Minibinder design against the bacterial penicillin-binding protein activator LpoB

Target sequence: MKKITLLVCLALLLQNCALFRSPPKLPEKNIKVVVLPFTTRGPNVSNRTGYIAADKLTSFLFVKKKMRVVDRSLVNHTLNRKSIDNVYFLSQQELVEIADTLNASVVVLGLLENRTLQQDMFASQNIITVTLRFLAGDSGETLQIVYETQKTDLKPLLVLDEFLETMVDKL

Starting 64-residue binder: RFIFIFKNLTKEELAIFDFIEENFTPEQRVVFFRKLMPAENMEVEGFGDSDEDDEFFEEALAAL

Co-folded model of the target and the binder:
């Protein structure tokens, strides 16, 4: 079955449900945010890159948005004690438990993706993509998503500051 | 370059987002975000002020 056919069927469902629900929203004040290490996909992005991205995002949220943030060593310690190797596989309930343990009102999940396009023998380009999901700490419900993608000659680690700063500016 | 901001998404809109994320490349997702997601819940930057953005979008369309 073609993925496009399934997508069209899902889109038709939007017509009937939007009138009955009030979507959740990112709180405007008094947020304490925890940023989990980013999930990474593709070449030239490693688990270490995922930790670096989370560190940078935490700094931008604190500096630019004046959000309270969970200390990076405490996040890493908590994940280690819970034997969590990969945050991608965490359930909604597990995310709520982590937020409760860390006394955070918002959990941020990041996905850093790279696709390398070979243009010729000596040149390549990357399609670098970051997806941020802001989840309510008490329910695991998605409050907001920010998605940024760019084609560039630069490797992922070199563009993280620009990506994350721009994304934080949109919050 | 494209930036999408999704606010106030319903459960059904999130299911569409998740399906797009799981099943398409990042460049293909841009096409579907623009065509299928309700505009009132999505803010977009990067509407082809350069030939590179136009080429990126057209290349993504051709991949479908």
């Amino acid at each position: 079955m073609k993925k496009i056919t399934l997508l069209v069927c899902l889109a038709l469902l939007l017509q009937n449900c939007a009138l009955f629900r009030s979507p959740p929203k990112l709180p405007e004040k008094n947020i304490k945010v925890v940023v989990l290490p980013f999930t990474t996909r593709g070449p030239n992005v490693s688990n270490r890159t995922g930790y670096i991205a989370a560190d940078k995002l935490t700094s931008f949220l604190f500096v630019k948005k004046k959000m309270r943030v969970v200390d990076r060593s405490l996040v890493n310690h908590t994940l280690n004690r819970k034997s969590i190797d990969n945050v991608y596989f965490l359930s909604q309930q597990e995310l709520v438990e982590i937020a409760d343990t860390l006394n955070a009102s918002v959990v941020v999940l990041g996905l850093l993706e790279n696709r390398t396009l070979q243009q010729d023998m000596f040149a390549s380009q990357n399609i670098i993509t970051v997806t941020l999901r802001f989840l309510a700490g008490d329910s695991g419900e998605t409050l907001q998503i920010v998605y940024e993608t760019q084609k560039t000659d630069l490797k992922p680690l070199l563009v993280l500051d620009e990506f994350l700063e721009t994304m934080v500016d949109k919050l | 370059r494209f930036i999408f901001i999704f606010k106030n998404l319903t459960k059904e809109e999130l299911a569409i987002f998740d399906f797009i994320e799981e099943n398409f490349t990042p460049e293909q997702r841009v096409v579907f975000f623009r065509k299928l997601m309700p505009a009132e819940n999505m803010e977009v930057e990067g509407f082809g002020d350069s030939d590179e953005d136009d080429e990126f979008f057209e290349e993504a369309l051709a991949a479908l």

At the outset, the binder's first strand pairs with the target strand spanning I145 to T149. Its first two helices touch the target's sheet around E113, R115, T131 and R133, and a helix carrying target L7, L10 and L14. All structures and outcomes here are computed, and none has been tested experimentally.

Each variant is built on the current lead, initially the starting binder, and its mutations are carried forward only if it improves on that lead. Mutated positions always belong to the binder.

The first variant changes F to Y at position 4, E to R at 12, F to L at 17 and E to Q at 45. Binder F4 lies against target Y147, E12 against target C17 and F17 against target T131, R133 and I145, while E45 forms a salt bridge with target K170. This binder should bind less avidly than the current lead. The pose shifts, Y4 keeps only its backbone hydrogen bond, L17 makes glancing contact, and R12 and Q45 lose hold. Any of these losses could be responsible.

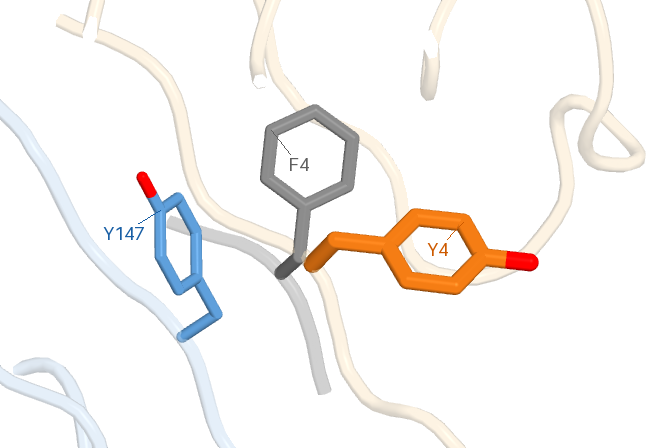
F to Y at position 4 beside target Y147, with the old side chain gray, the new one orange and the target blue. These views use one predicted model apiece and draw its polar contacts as dashes; the text counts only contacts that most of the models share.

Next come I to Y at position 3, P to S at 26, E to W at 27 and F to I at 32. The old residues touch target E148 and K170 (I3), R115, T129 and Y147 (P26), R115 and I127 (E27), and L7 (F32). Were the binder to take these on, the predicted result would be weaker binding. Y3 adds target V146 and S26 hydrogen-bonds to target T129, but both S26 and W27 leave target R115. Losing that salt bridge and packing may outweigh the gains.

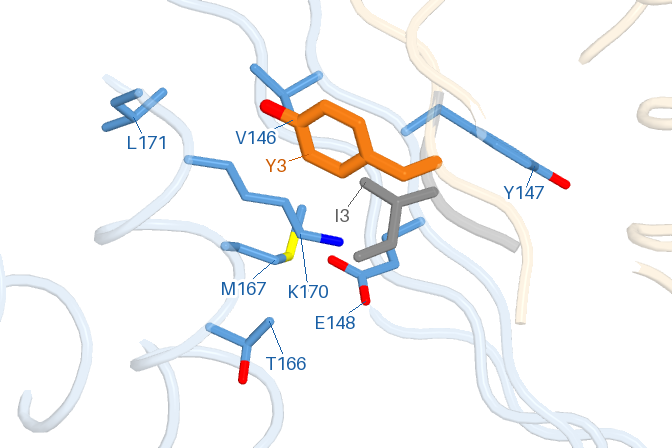
I to Y at position 3 near target V146, E148 and K170.

Another variant pairs F to H at position 2 with E to Q at 21. Binder F2 makes a backbone hydrogen bond with target T149, and E21, in the first helix, touches target L111 and pairs with R133. Following these mutations, the target is expected to be bound better, and this becomes the current lead. H2 keeps the strand pairing, while Q21 trades the salt bridge for a hydrogen bond to target T131. A neutral amide may suit a spot where binder D18 already pairs with target R133, though H2 could also contribute.

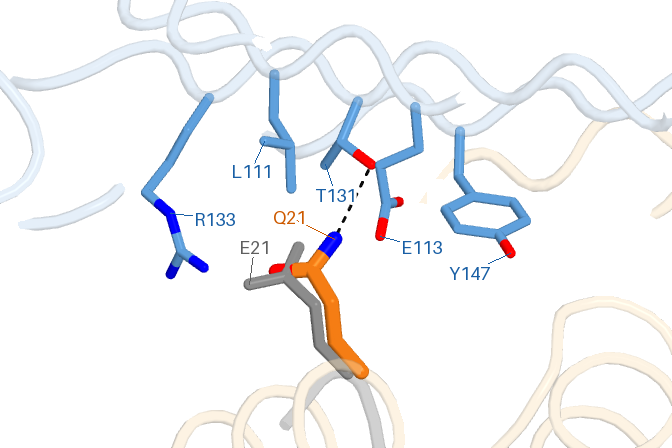
E to Q at position 21 among target L111, T131 and R133.

K to R at position 7 is tried with R to Q at 29. Binder K7 rests on target Q144, and R29, in the second helix, pairs with target E113 and both hydrogen-bonds to and lies against Y147. Once these are introduced, the binder is modelled as neither tighter nor weaker. R7 adds a hydrogen bond to target Q144 and reaches P24, while Q29 keeps only the hydrogen bond to target Y147. The salt bridge may be dispensable, or R7 may compensate.

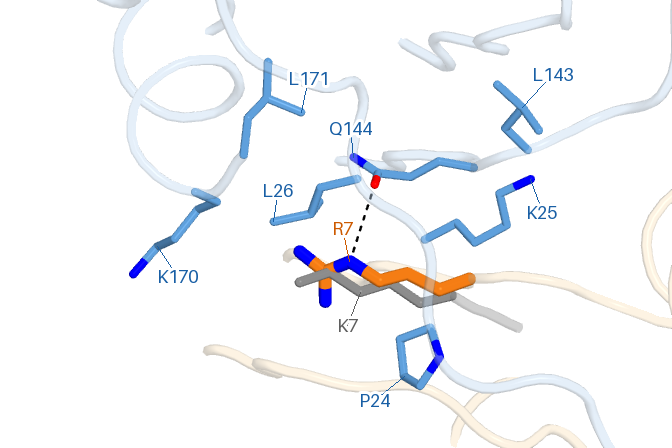
K to R at position 7 near target P24 and Q144.

K to R at position 7 returns with I to T at 3, K to P at 11 and F to L at 32. Binder K7 touches target Q144, I3 target E148 and K170, and F32 target L7; K11 has no stable partner. With these applied, predicted binding is maintained. T3 hydrogen-bonds to both charged neighbours, R7 and L32 keep the old partners, and P11 stays clear. Smaller side chains seem acceptable at 3 and 32 in this combination.

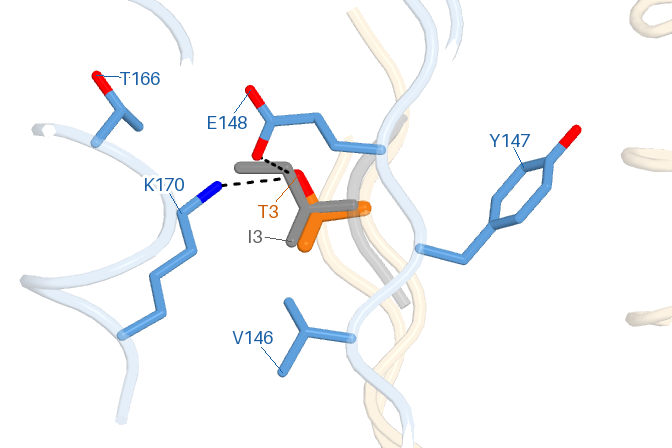
I to T at position 3 between target E148 and K170.

The next mutations are R to V at position 1 and E to D at 12. Binder R1 forms salt bridges with target E148 and E162 and touches Q150, while E12 grazes target L14. This binder should bind about as avidly as the current lead. V1 keeps only target Q150, and D12 settles against target L14. Salt bridges at a chain end, probably exposed to water, seem to add little.

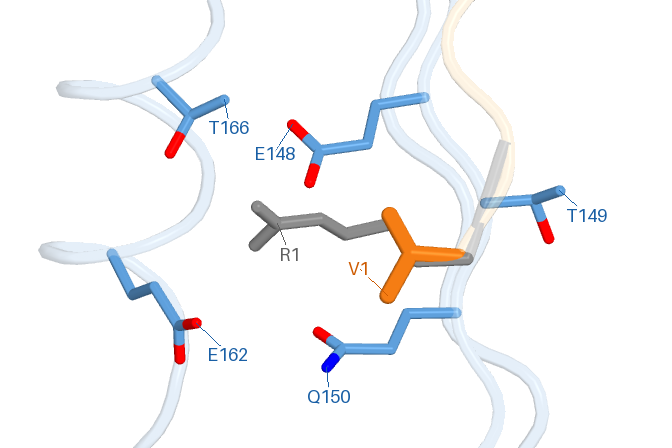
R to V at position 1 near target E148, Q150 and E162.

I to T at position 5 comes with K to R at 7, V to Y at 44 and A to F at 63. Binder I5 touches target Q144 and K170, K7 target Q144 and A63 target M1; V44 has no regular contact. Adopting these would give a predicted improvement in binding, so this becomes the current lead. T5 keeps target Q144, R7 hydrogen-bonds to the backbone of target K170, and Y44 and F63 make no lasting contact. The new bond may help, but R7 also appears in two variants without a gain, so no single mutation earns the credit.

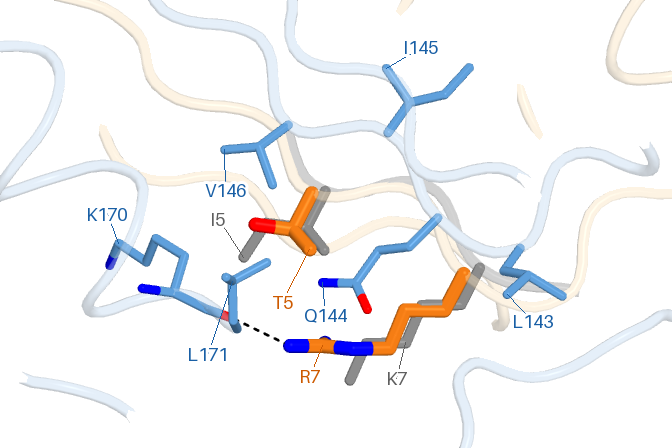
I to T at position 5 and K to R at 7 near target Q144 and K170.

The following variant has N to H at position 8, E to Y at 13, R to D at 29 and L to I at 61. Binder N8, in the loop after the first strand, touches target P23, E13 meets target L14, R29 holds target E113 and Y147, and L61 has no partner. The target is now expected to be bound far worse. No reliable pose emerges, so the cause is uncertain, though D29 could repel target E113.

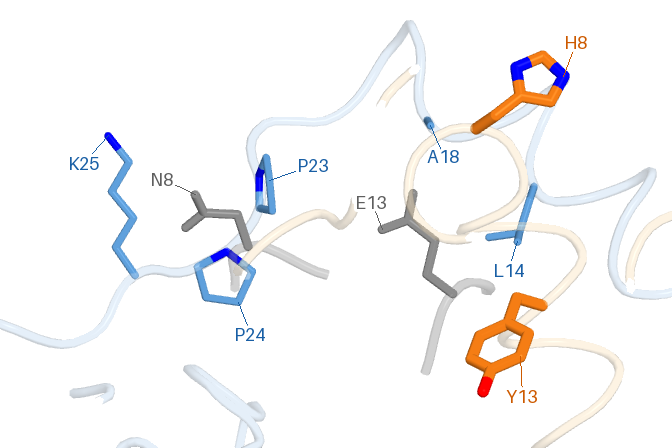
N to H at position 8 and E to Y at 13, overlaid on the earlier pose near target L14 and P23.

N to D at position 8 and E to Y at 13 are combined with F to M at 19 and F to W at 24. Binder N8 and E13 touch target P23 and L14, and both phenylalanines lie on the target helix around K3 and L7. Once these are introduced, the binder is predicted to be much weaker. It cannot be placed with confidence, and either the loop or the helix packing could be disturbed.

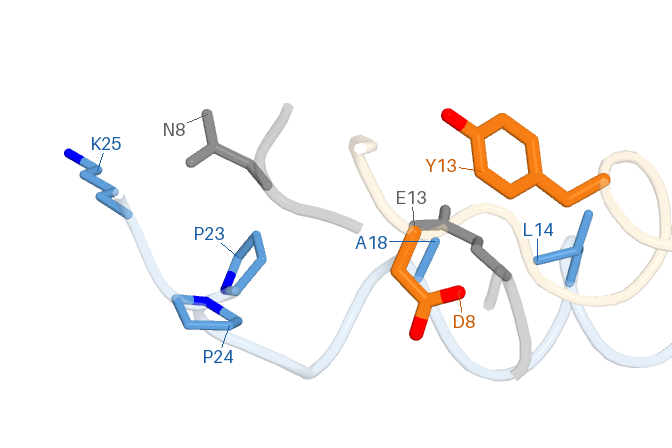
N to D at position 8 and E to Y at 13, overlaid on the earlier pose near target L14 and P23.

Next are L to A at position 9, L to M at 14, E to D at 27 and P to L at 38. Binder L9 brushes target I145, L14 meets target T142, E27 pairs with target R115 and touches I127, and P38 has no partner. With these applied, computed binding is greatly reduced. A9 grazes target P23 and P24, M14 adds target I145, L38 stays clear, and the shorter D27 switches to target K151. Leaving target R115 may hurt, as it may with W27.

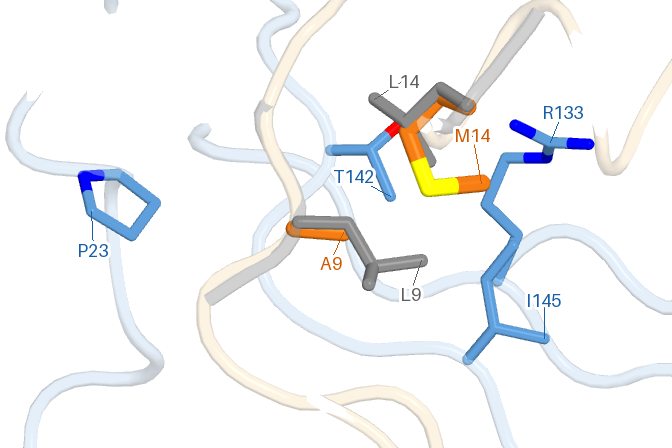
L to M at position 14 and L to A at 9 near target P23, T142 and I145.

M to F at position 37 and D to K at 54 alter a loop and the third helix, at residues with no persistent target contact. This binder should bind about as avidly as the current lead. Neither new residue engages the target, which probably explains the indifference.

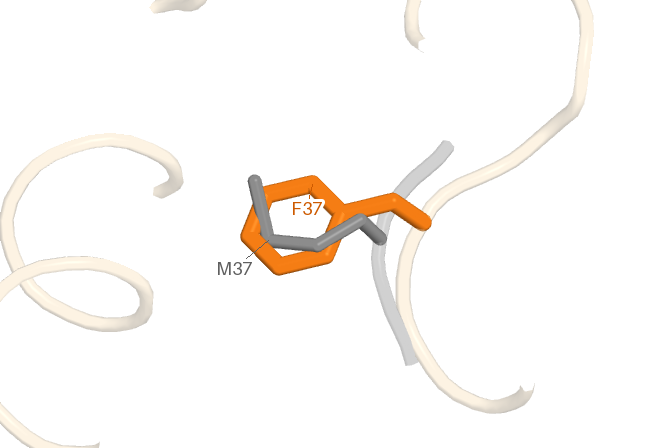
M to F at position 37, with no target residue close enough to draw.

N to Q at position 8 accompanies R to E at 29. Binder N8 touches target P23, and R29 holds target E113 and Y147. Were the binder to take these on, the predicted result would be a large loss of binding. No dependable pose is found. Charge repulsion between binder E29 and target E113 is plausible, but cannot be separated from the loop mutation.

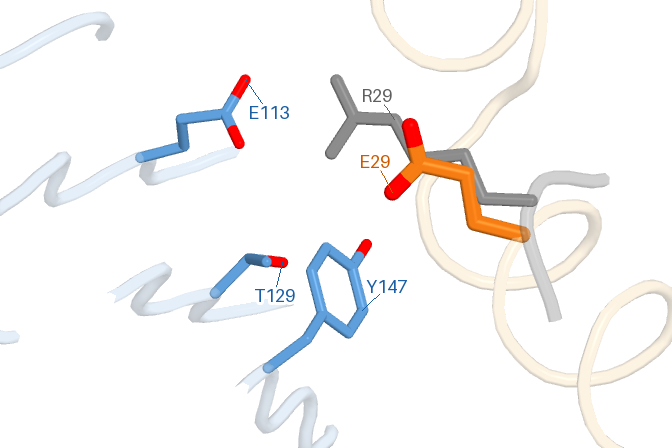
R to E at position 29, overlaid on the earlier pose near target E113 and Y147.

F to I at position 17 joins N to E at 23, both in the first helix. Binder F17 covers target T131 and I145, and N23 touches target K3. Following these, the target is expected to be bound worse. E23 adds a backbone hydrogen bond to target K3, but I17 reaches only target I145. Like leucine, isoleucine may cover this patch less well than phenylalanine.

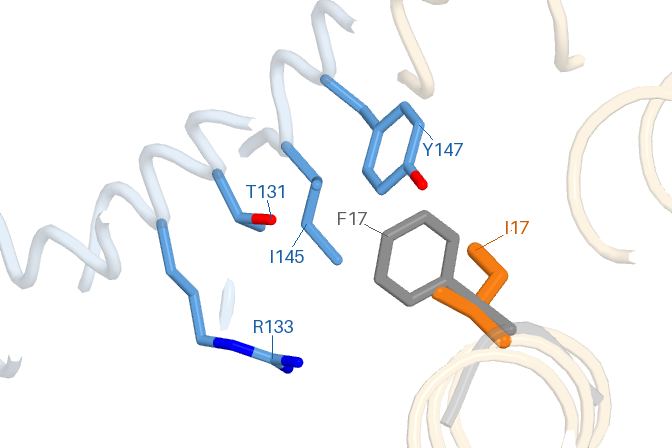
F to I at position 17 over target T131 and I145.

Another variant carries I to V at position 3, F to Y at 6, N to H at 8 and F to M at 19. The old residues touch target E148 and K170 (I3), I145 (F6), P23 (N8) and the helix around L7 (F19). Once these are introduced, the modelled binder becomes much weaker. Its placement is too uncertain for contacts to explain why, though position 8 is again involved.

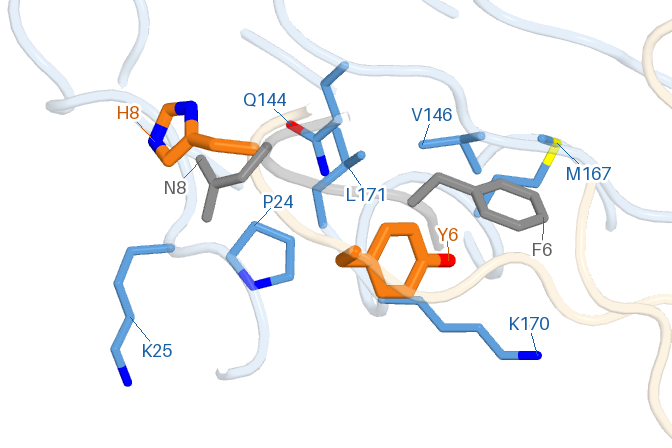
F to Y at position 6 and N to H at 8 near target P24, K25 and Q144.

D to E at position 18 is tried with R to L at 29. Binder D18 pairs with target R133, and R29 with target E113 while hydrogen-bonding to Y147. With these applied, predicted binding is sharply reduced. E18 keeps its salt bridge, whereas L29 merely leans on target Y147, and binder F33 loses that ring. Since Q29 is tolerated, the missing hydrogen bond may matter more than the missing charge.

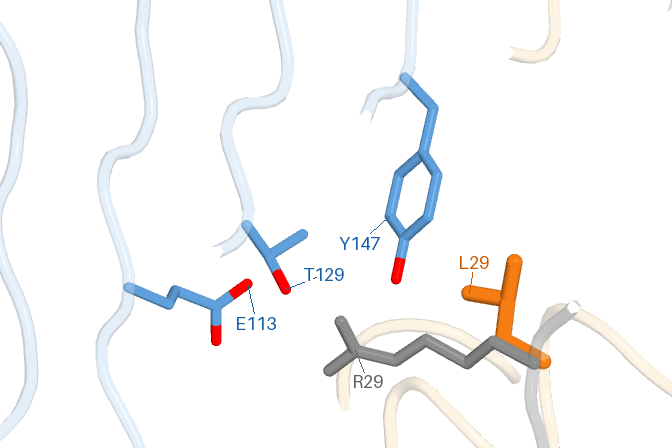
R to L at position 29 beside target E113 and Y147.

F to D at position 4 comes with F to H at 63. Binder F4 meets target Y147 through both backbone and ring, while F63 has no partner. This binder should bind far less avidly than the current lead. No credible pose remains, probably because aspartate favors strands poorly and cannot replace the aromatic packing.

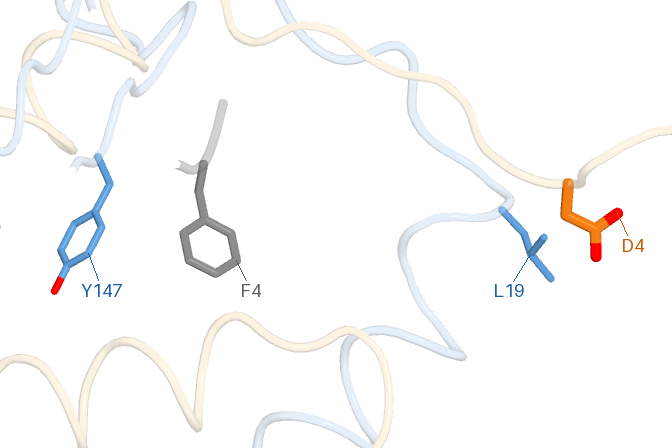
F to D at position 4, overlaid on the earlier pose near target L19 and Y147.

I to W at position 3, F to S at 6, E to V at 13 and F to Y at 17 replace residues touching, in order, target E148 and K170, I145, L14, and T131 and I145. Adopting these would bring a large predicted loss of binding. The pose is unresolved, but changing both phenylalanines on target I145 is a plausible cause.

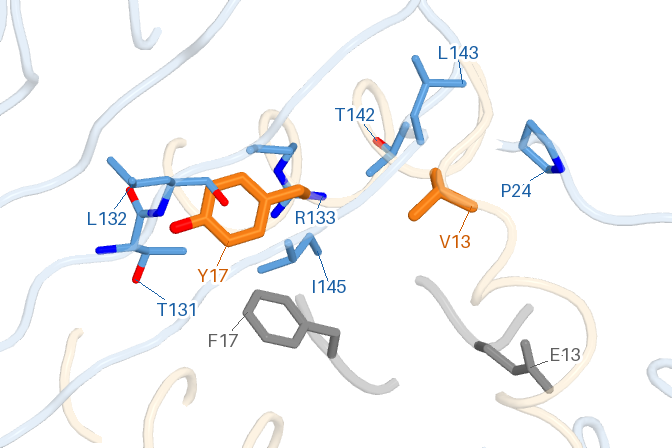
F to Y at position 17 and E to V at 13, overlaid on the earlier pose near target T131, R133 and I145.

N to L at position 8 and T to S at 10 share a loop, where binder N8 touches target P23 and T10 skims target R21. Following these, the target is expected to be bound far worse. Both contacts vanish, the pose moves, and binder E45 loses its salt bridge with target K170. Asparagine may shape this loop in a way its replacements cannot.

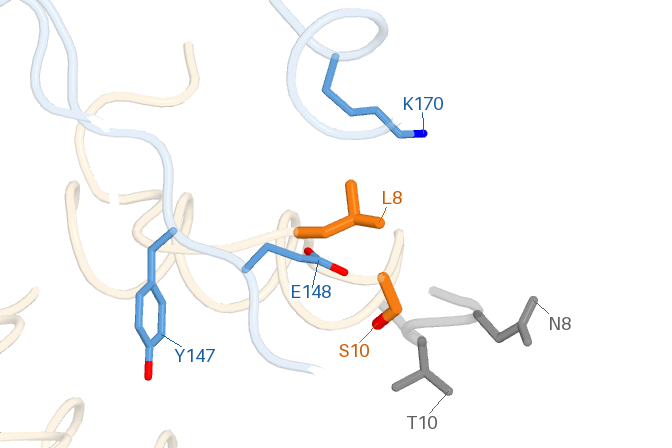
N to L at position 8 and T to S at 10, with the old binder overlaid on the new pose and target Y147, E148 and K170 drawn.

The best design overall carries H2, T5, R7, Q21, Y44 and F63. It is predicted to bind better than the starting binder, with a confidently modelled interface.

Final binder: RHIFTFRNLTKEELAIFDFIQENFTPEQRVVFFRKLMPAENMEYEGFGDSDEDDEFFEEALAFL

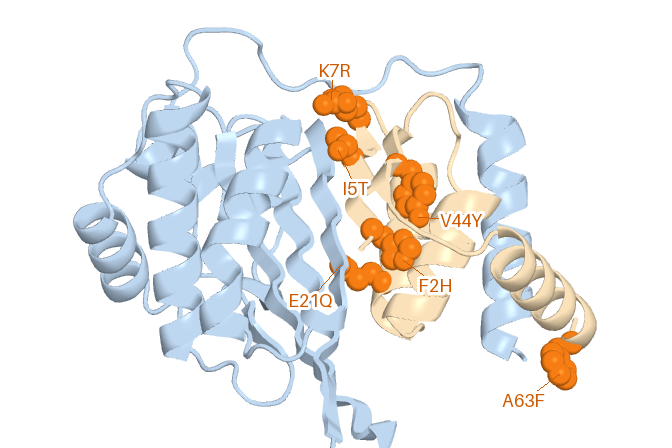
The whole final complex, with the target pale blue, the binder pale orange and side chains that differ from the start as orange spheres.

The predictions favor a binder strand paired with target I145, Y147 and T149, with phenylalanines at binder positions 4, 6 and 17 covering target Y147, I145 and T131. Hydrophobic binder residues 16, 19, 20, 24, 32 and 36 line the target helix around L7 and L10. The favored polar contacts are binder Q21 with target T131, D18 with target R133, E27 with target R115, and R7 with the target K170 backbone. Position 29 appears to need a long hydrogen-bond donor, R or Q, for target Y147. Binder positions 1, 37 and 54 seem tolerant.

The predictions argue against acidic or purely hydrophobic residues at binder position 29, against replacing F4, F17 or E27, and against replacing N8, since every variant that does so fares far worse. All these mutations come with others, so each individual role remains an inference.